Side-chain changes in a nanobody against UPF0235 protein TEU_07805

The nanobody covers a mixed surface on the UPF0235 protein TEU_07805, made of a short strand region, the end of a helix and the C-terminal tail. Hydrophobic side chains lie there among lysines and exposed backbone groups.

Target sequence: MGAKFLKDTKDGALLLIYVQPKAKKNGIEGVDEWRGRLKVRIQAPPVEGKANREVVKFFSKMLGADVEIVGGETSREKTLLIRGLSAEEVRKKLGL

Starting nanobody: EVQLVESGGGLVQAGGSLRLSCVASGITISDSWLAWYRQPPGNERDWVATINNYGIGYADSVKGRFTVSRDNAKNTLYLQMNSLEPEDTATYYCWDMSDGIWGQGTLVTVSS

The two are predicted to dock like this:
Amino acid sequence: MGAKFLKDTKDGALLLIYVQPKAKKNGIEGVDEWRGRLKVRIQAPPVEGKANREVVKFFSKMLGADVEIVGGETSREKTLLIRGLSAEEVRKKLGL
Amino acid sequence: EVQLVESGGGLVQAGGSLRLSCVASGITISDSWLAWYRQPPGNERDWVATINNYGIGYADSVKGRFTVSRDNAKNTLYLQMNSLEPEDTATYYCWDMSDGIWGQGTLVTVSS
Repeated sequence: MGAKFLKDTKDGALLLIYVQPKAKKNGIEGVDEWRGRLKVRIQAPPVEGKANREVVKFFSKMLGADVEIVGGETSREKTLLIRGLSAEEVRKKLGL
Repeated sequence: EVQLVESGGGLVQAGGSLRLSCVASGITISDSWLAWYRQPPGNERDWVATINNYGIGYADSVKGRFTVSRDNAKNTLYLQMNSLEPEDTATYYCWDMSDGIWGQGTLVTVSS
């Protein structure tokens, strides 16, 4: 299945996520088929700067790439730019 | 507390096989997104394989030679490595993507 939450761009791949803050641990909860987003738990309060920094750190470490939030900075529905990787490479690293 | 402990590394001749194990505690691996990475001497860690309830992904360099699997009853992640090549020499780490926790690593040396 083509992942609705991953798209190629000139600069890398876009990854659409849905963030659940206040988690005890960072983690991937699963795929939200209805929203077309990857659901993630983030160990941070729902304060914009803290959750955003934790999201970037979590995905940068996981994917071995520079990660930037390019949409949804104040929203639980965020769009990440994963620099230097194709959507297919990201999909494989996520086991999707 | 989450802990991951790798084992099964060692010295093997090219063309040989090894099976690595990663025993987890503090998590249930059937619910986790798990990966193997490797760090060749003098290089950065490279992704090897990922397994979760949605599927499995492999790096191109190991596809067809390595197989990742889980034994949920033993809470253990495995990496079966066949047709080993000198380029596979590295310290192998398991990684819990859910908690951002690495194991200590197990050294695999493949001699020509």

Every structure and effect described here comes from comparing computer predictions, and none is measured. Residues are numbered sequentially along each chain, without an antibody numbering scheme. Each variant is made from, and compared with, the best design so far, called the working design.

1. The first variant carries Y54E, G55S and Y58F, all in CDR2. Binder Tyr54 lies against target Gly30, Val31 and Leu96 and hydrogen-bonds to the Val31 backbone. Binder Gly55 makes a backbone hydrogen bond with target Gly95, while binder Tyr58 only grazes target Lys92. With these substitutions, the binder is expected to bind much less tightly. No reliable complex emerges. A carboxylate probably suits the nonpolar patch poorly, though the three effects cannot be separated.

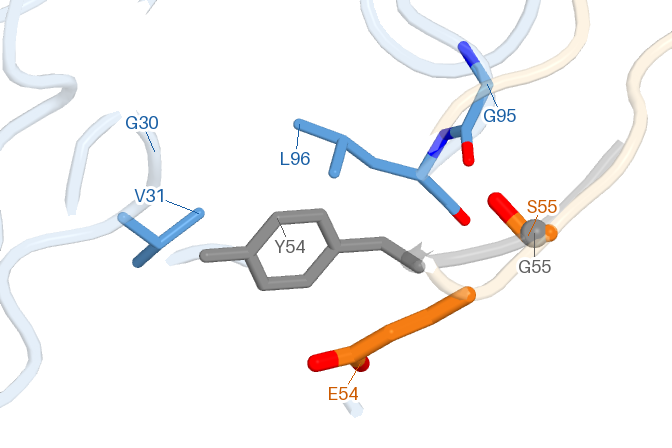
Y54E and G55S, with the variant laid onto the earlier pose, near target Gly30, Val31, Gly95 and Leu96 (old side chains gray, new ones orange, target residues blue). Only one of the repeated predictions is pictured each time, with dashes for its possible hydrogen bonds; the text follows the consensus of the predictions, so the two can differ.

2. Next come W33Q, Y54F and G57F. In CDR1, binder Trp33 rests on target Ile28, Leu94 and Leu96. Binder Tyr54 covers the Val31 patch of the target, and binder Gly57 brushes target Lys92 and Gly95. This variant is predicted to be by far the weaker binder, and it has no dependable pose. One plausible cause is that polar glutamine cannot replace a broad indole among aliphatic side chains.

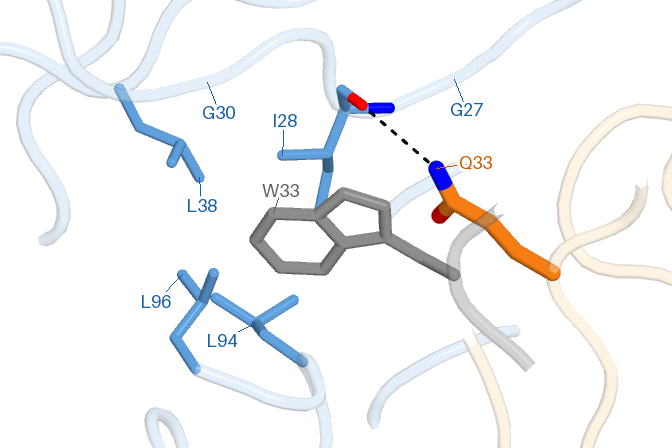
W33Q beside target Ile28, Leu38, Leu94 and Leu96.

3. Y54G is paired with S98V. Binder Tyr54 again starts on target Val31 and Leu96, while CDR3 Ser98 lightly touches target Lys25 to Ile28 and Arg41. For this binder, the pair greatly hinders predicted binding. The model cannot place it with confidence. Glycine removes the whole ring and loosens the loop, which may matter, as may putting nonpolar valine beside polar groups.

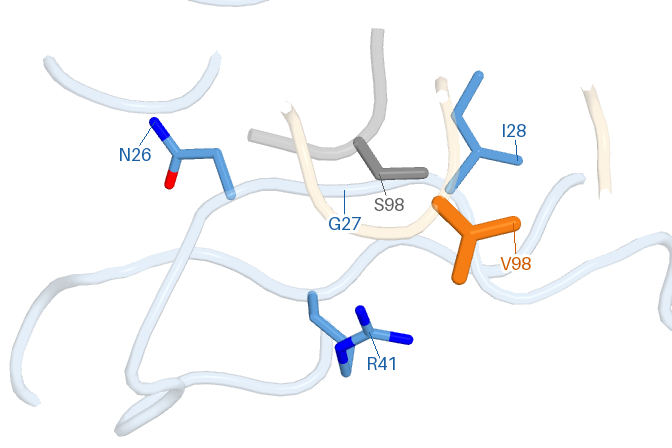
S98V near target Asn26, Gly27, Ile28 and Arg41.

4. S98N and G100N both alter CDR3. Binder Ser98 makes only glancing contact around target Ile28 and Arg41, and binder Gly100 hardly reaches target Lys61. Under these substitutions, predicted affinity goes up sharply. Binder Asn98 hydrogen-bonds to the backbone of target Ile28, and its own backbone bonds to target Arg41. Binder Asn100 settles against target Phe58. The longer side chains seem to turn near misses into contacts, and both enter the working design.

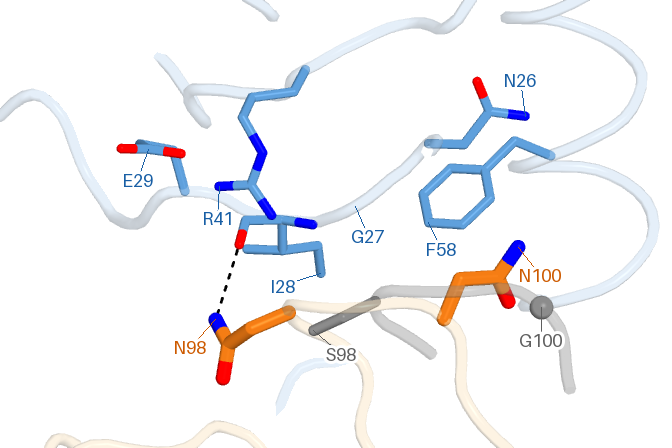
S98N and G100N with target Ile28, Arg41 and Phe58.

5. This variant combines Y54F, G57R and W95Y. Binder Tyr54 now touches target Val31 and Leu96, binder Gly57 skims target Lys92 and Gly95, and CDR3 Trp95 lies on target Phe58 and Met62. The substitutions enhance modelled affinity, and all three are kept. Binder Arg57 forms a salt bridge with target Glu88, lies along Lys92 and Gly95, and hydrogen-bonds to the Leu96 backbone. Binder Phe54 keeps both contacts, and binder Tyr95 keeps target Met62. Elsewhere, binder Trp102 and Arg45 approach target Lys61, the latter a like charge, and binder Gly55 loses its backbone bond. Arginine's reach is a likely, though untested, source of the gain.

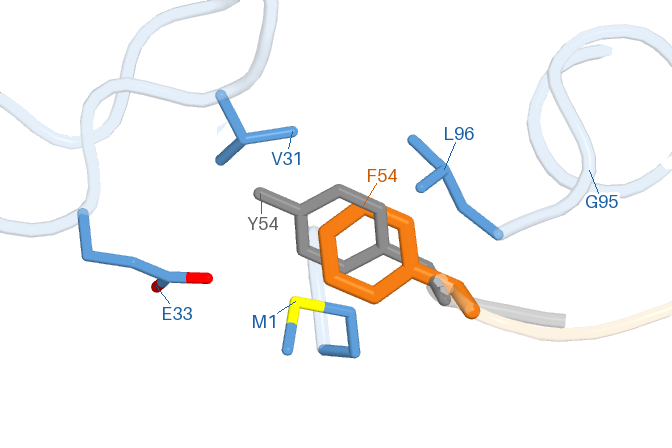
Y54F near target Val31, Gly95 and Leu96.

6. T50I comes with N100T. In CDR2, binder Thr50 hydrogen-bonds to the backbone of target Lys93 and sits against Leu94 and Gly95. Binder Asn100 rests on target Phe58. Compared with the working design, the pair is predicted to reduce affinity severely, leaving no trustworthy pose. Isoleucine is branched like threonine but is larger and lacks the hydroxyl, so a lost hydrogen bond may contribute.

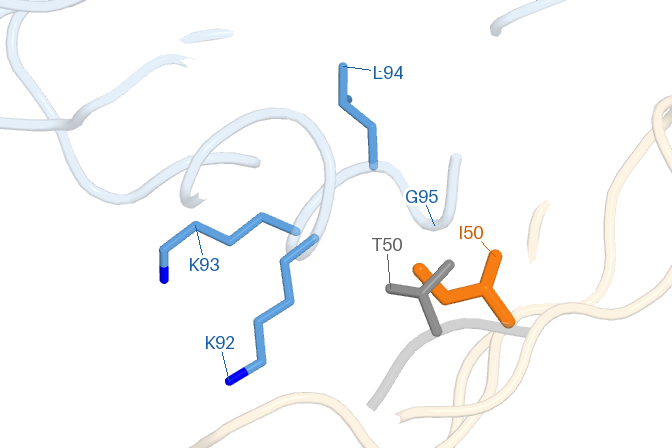
T50I beside target Lys92, Lys93, Leu94 and Gly95.

7. F54W and Y95R change two rings. Binder Phe54 touches target Val31 and Leu96, and binder Tyr95 touches target Met62. With these, the binder is expected to bind far less tightly. The pose shifts: binder Trp54 lies on target Glu29, Gly30 and Val31, and binder Arg95 bonds to the backbone of target Lys93. Framework Tyr37 trades its backbone bond to target Met62 for bonds to Lys92 and Gly95. These new hydrogen bonds apparently do not make up for the original fit.

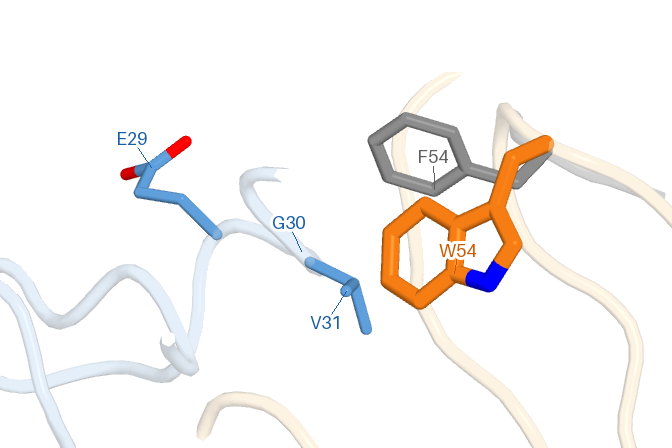
F54W, with the old binder laid onto the new pose, near target Glu29, Gly30 and Val31.

8. D31N is combined with F54Y. CDR1 Asp31 has no stable contact with the target, and binder Phe54 lies on target Val31 and Leu96. This variant is predicted to be the stronger binder and becomes the working design. Binder Tyr54 adds target Met1 to those contacts, Asn31 stays clear of the target, and binder Met97 loses a contact with target Leu94. The hydroxyl's extra reach may help, but so may the removal of a negative charge.

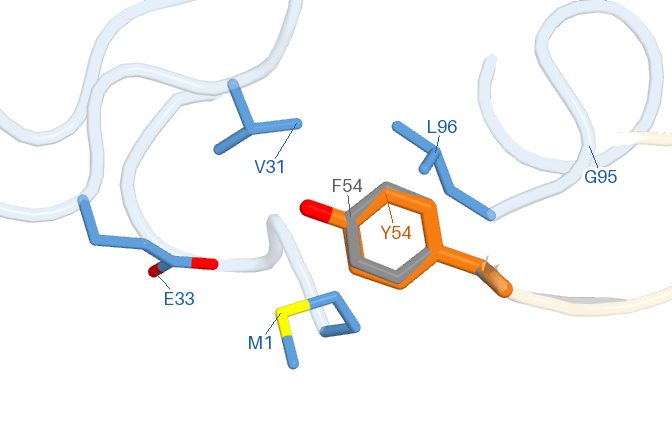
F54Y near target Met1, Val31 and Leu96.

9. The substitutions here are Y58F and Y95T. Binder Tyr58 is marginal to target Lys92, while binder Tyr95 presses on target Met62. Together they hinder computed binding greatly. Binder Phe58 remains marginal, and Thr95 makes no lasting contact, although binder Met97 picks up target Ile28. Threonine is probably too short to replace the ring against methionine.

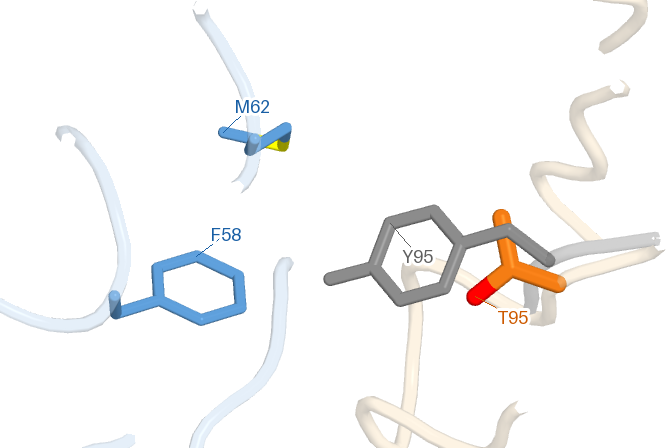
Y95T near target Phe58 and Met62.

10. T50I returns, now with N100H. Binder Thr50 holds the backbone of target Lys93, and binder Asn100 touches target Asn26 and Phe58. Predicted affinity goes down steeply, and no credible complex forms. Two variants with Ile50 now behave alike, which casts suspicion on it, but both also replace binder Asn100.

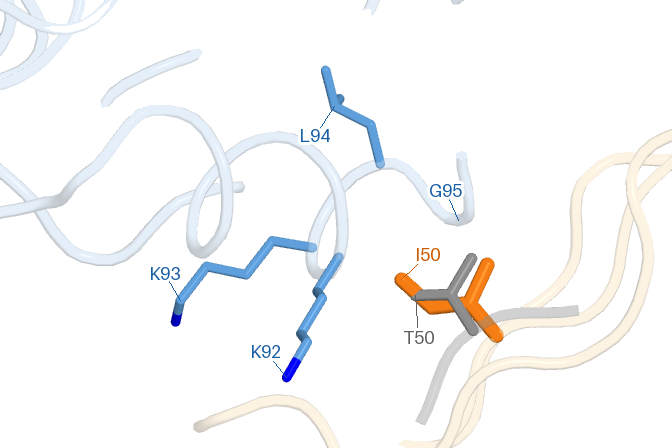
T50I against target Lys92 to Gly95.

11. Y95P, M97F and I101K all fall in CDR3. Binder Tyr95 and Met97 both touch target Met62, Met97 also makes a backbone hydrogen bond with target Ile28, and binder Ile101 lies on target Lys25. The set strongly reduces modelled affinity, and the placement becomes uncertain. Proline may distort the base of the loop, phenylalanine is less adaptable than methionine, and the new lysine could repel the target's own.

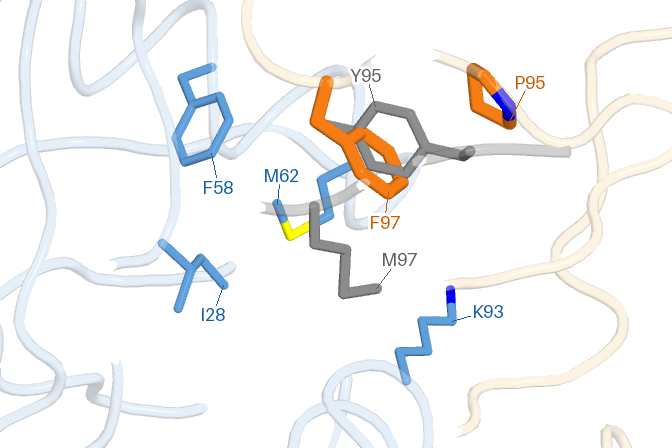
M97F and Y95P, with the variant laid onto the earlier pose, near target Ile28, Phe58, Met62 and Lys93.

12. This variant has Y54S, Y95L and N100D. Binder Tyr54 covers target Met1, Val31 and Leu96, binder Tyr95 meets target Met62, and binder Asn100 meets target Asn26 and Phe58. The substitutions are predicted to reduce affinity by a wide margin. Binder Ser54 only brushes target Gly95, Leu95 has no steady partner, and Asp100 just grazes target Lys61. A new bond from binder Asn52 to the backbone of target Gly95 seems too little to offset packing lost at three sites. Leucine's nonpolar character alone does not preserve the contact at position 95.

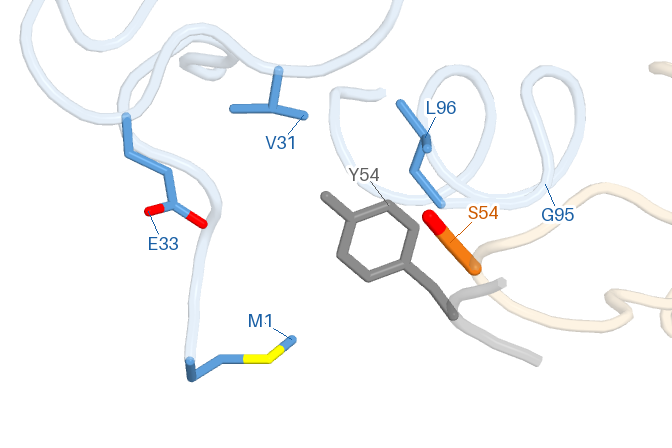
Y54S near target Met1, Val31, Gly95 and Leu96.

13. T50Y accompanies Y95D. Binder Thr50 fits against target Lys93 to Gly95, and binder Tyr95 against target Met62. With both changes, the binder is expected to bind much more weakly, and the model finds no convincing pose. Tyrosine has a hydroxyl but is probably too bulky for threonine's place, while aspartate puts a charge where a ring met methionine.

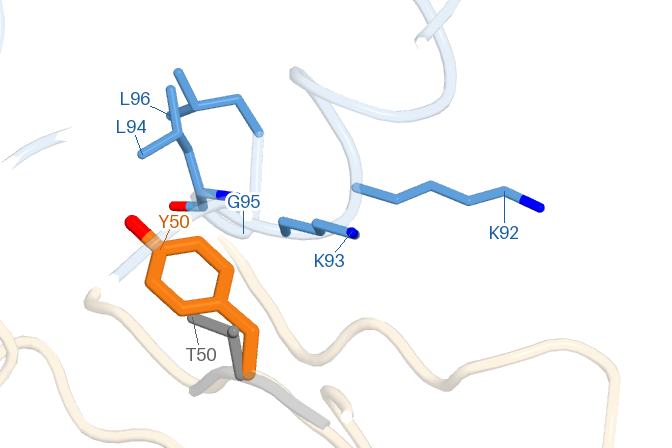
T50Y, with the variant laid onto the earlier pose, beside target Lys92 to Leu96.

14. N52I and Y54A lie in CDR2. Binder Asn52 hydrogen-bonds to the backbone of target Leu94 and touches Gly95, and binder Tyr54 spans target Met1, Val31 and Leu96. This variant is predicted to be much the weaker binder, with no reliable placement. Isoleucine's side chain cannot hydrogen-bond and alanine covers little surface, so the loop may lose two supports at once.

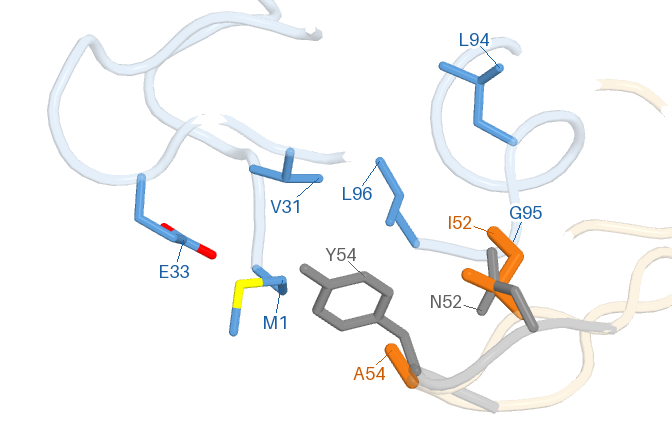
N52I and Y54A, with the variant laid onto the earlier pose, near target Met1, Val31, Leu94 and Leu96.

15. N52S is tested with D99F. Binder Asn52 bonds to the backbone of target Leu94. CDR3 Asp99, which formed a salt bridge with target Lys25 in the starting design, now only skirts Lys25 to Gly27 and Arg41. The pair hinders predicted binding, though less drastically than the previous pair. Binder Ser52 bonds to the backbone of target Gly95 instead, binder Thr50 loses target Leu94, and binder Phe99 stays peripheral. Serine may only partly replace asparagine, and phenylalanine gains no packing in exchange for a charge near basic residues.

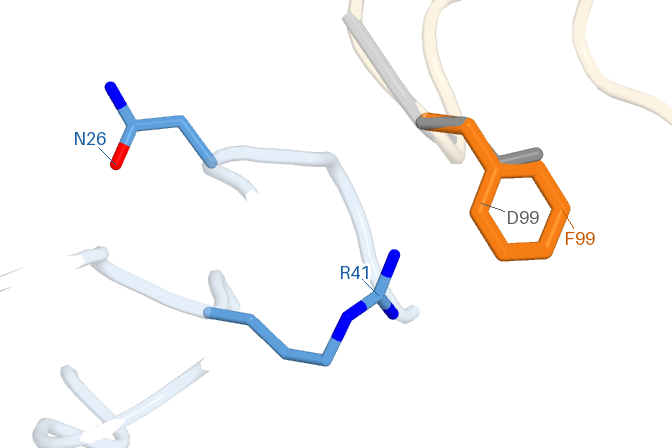
D99F near target Asn26 and Arg41.

16. Next are T50Q and M97K. Binder Thr50 bonds to the backbone of target Lys93, while binder Met97 bonds to target Ile28 through its backbone and rests on Met62. Under these substitutions, computed affinity falls greatly and no pose is well supported. Glutamine may be too long to copy threonine's bond, and lysine brings a charge to a hydrophobic site.

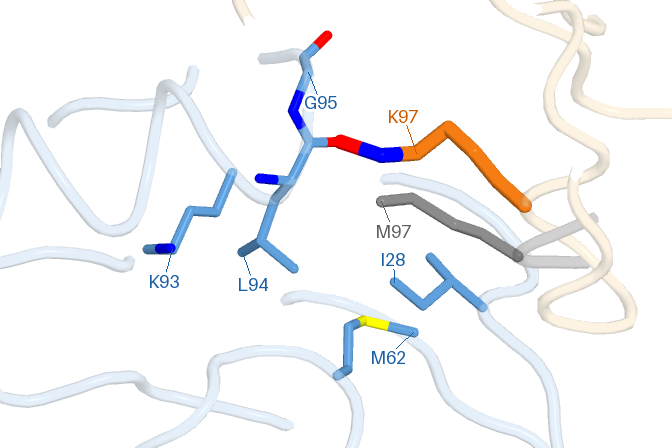
M97K near target Ile28, Met62 and Leu94.

17. This variant carries Y54I, Y95N and N98R. Binder Tyr54 lies on target Met1, Val31 and Leu96, binder Tyr95 on target Met62, and binder Asn98 bonds to target Ile28 and Arg41. The substitutions greatly reduce predicted affinity. Binder Ile54 scarcely reaches target Gly95 and Leu96, and binder Asn95 holds no contact. Binder Arg98 bonds to the backbone of target Glu29 and keeps the bond to Arg41, but brings a positive charge close to that arginine. Lost ring packing and repulsion probably both count.

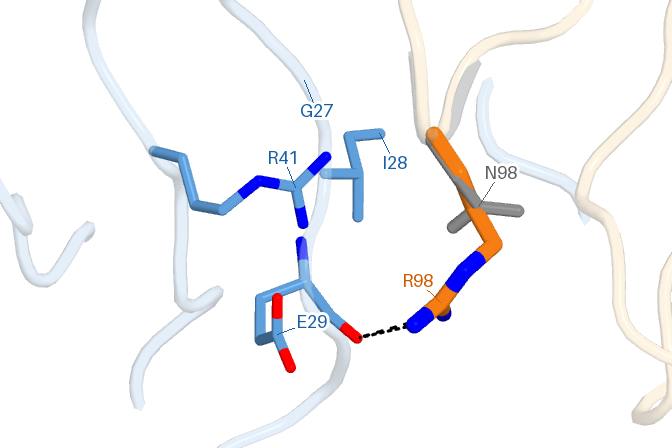
N98R near target Ile28, Glu29 and Arg41.

The best design is variant 8, which carries D31N, G57R, W95Y, S98N and G100N, with tyrosine restored at position 54. Its interface is modelled with confidence, and it is predicted to bind far more tightly than the starting nanobody.

Final nanobody: EVQLVESGGGLVQAGGSLRLSCVASGITISNSWLAWYRQPPGNERDWVATINNYGIRYADSVKGRFTVSRDNAKNTLYLQMNSLEPEDTATYYCYDMNDNIWGQGTLVTVSS

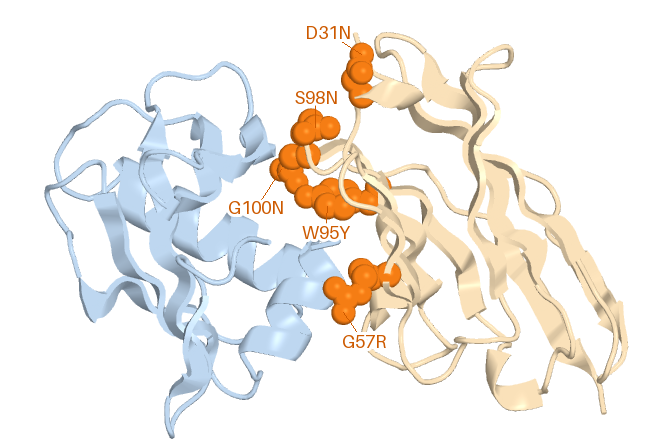
The whole final complex, with the target pale blue, the binder pale orange and side chains that differ from the start as orange spheres.

Because every variant changes several residues, the preferences at single positions are inferences. The predictions favor aromatic cover for the target's nonpolar patches: binder Trp33 on target Ile28, Val31, Leu38 and Leu94, binder Tyr54 on target Met1, Val31 and Leu96, and binder Tyr95 with flexible Met97 on target Met62. Phenylalanine at 54 and tryptophan at 95 also appear workable.

They also favor compact polar side chains facing exposed backbone, with binder Thr50, Asn52 and Asn98 bonding to target Lys93, Leu94 and Ile28, respectively. Binder Asn100 adds contact with target Asn26 and Phe58. Opposite charges pair up, binder Arg57 with target Glu88 and framework Asp60 with target Lys92, while framework Tyr37 and Trp47 support the contact at target Met62, Lys92 and Lys93.

The predictions argue against non-aromatic residues at binder positions 33, 54 and 95, larger side chains at 50, loss of hydrogen bonding at 52, a charge at 97, and new positive charges beside target Lys25 or Arg41.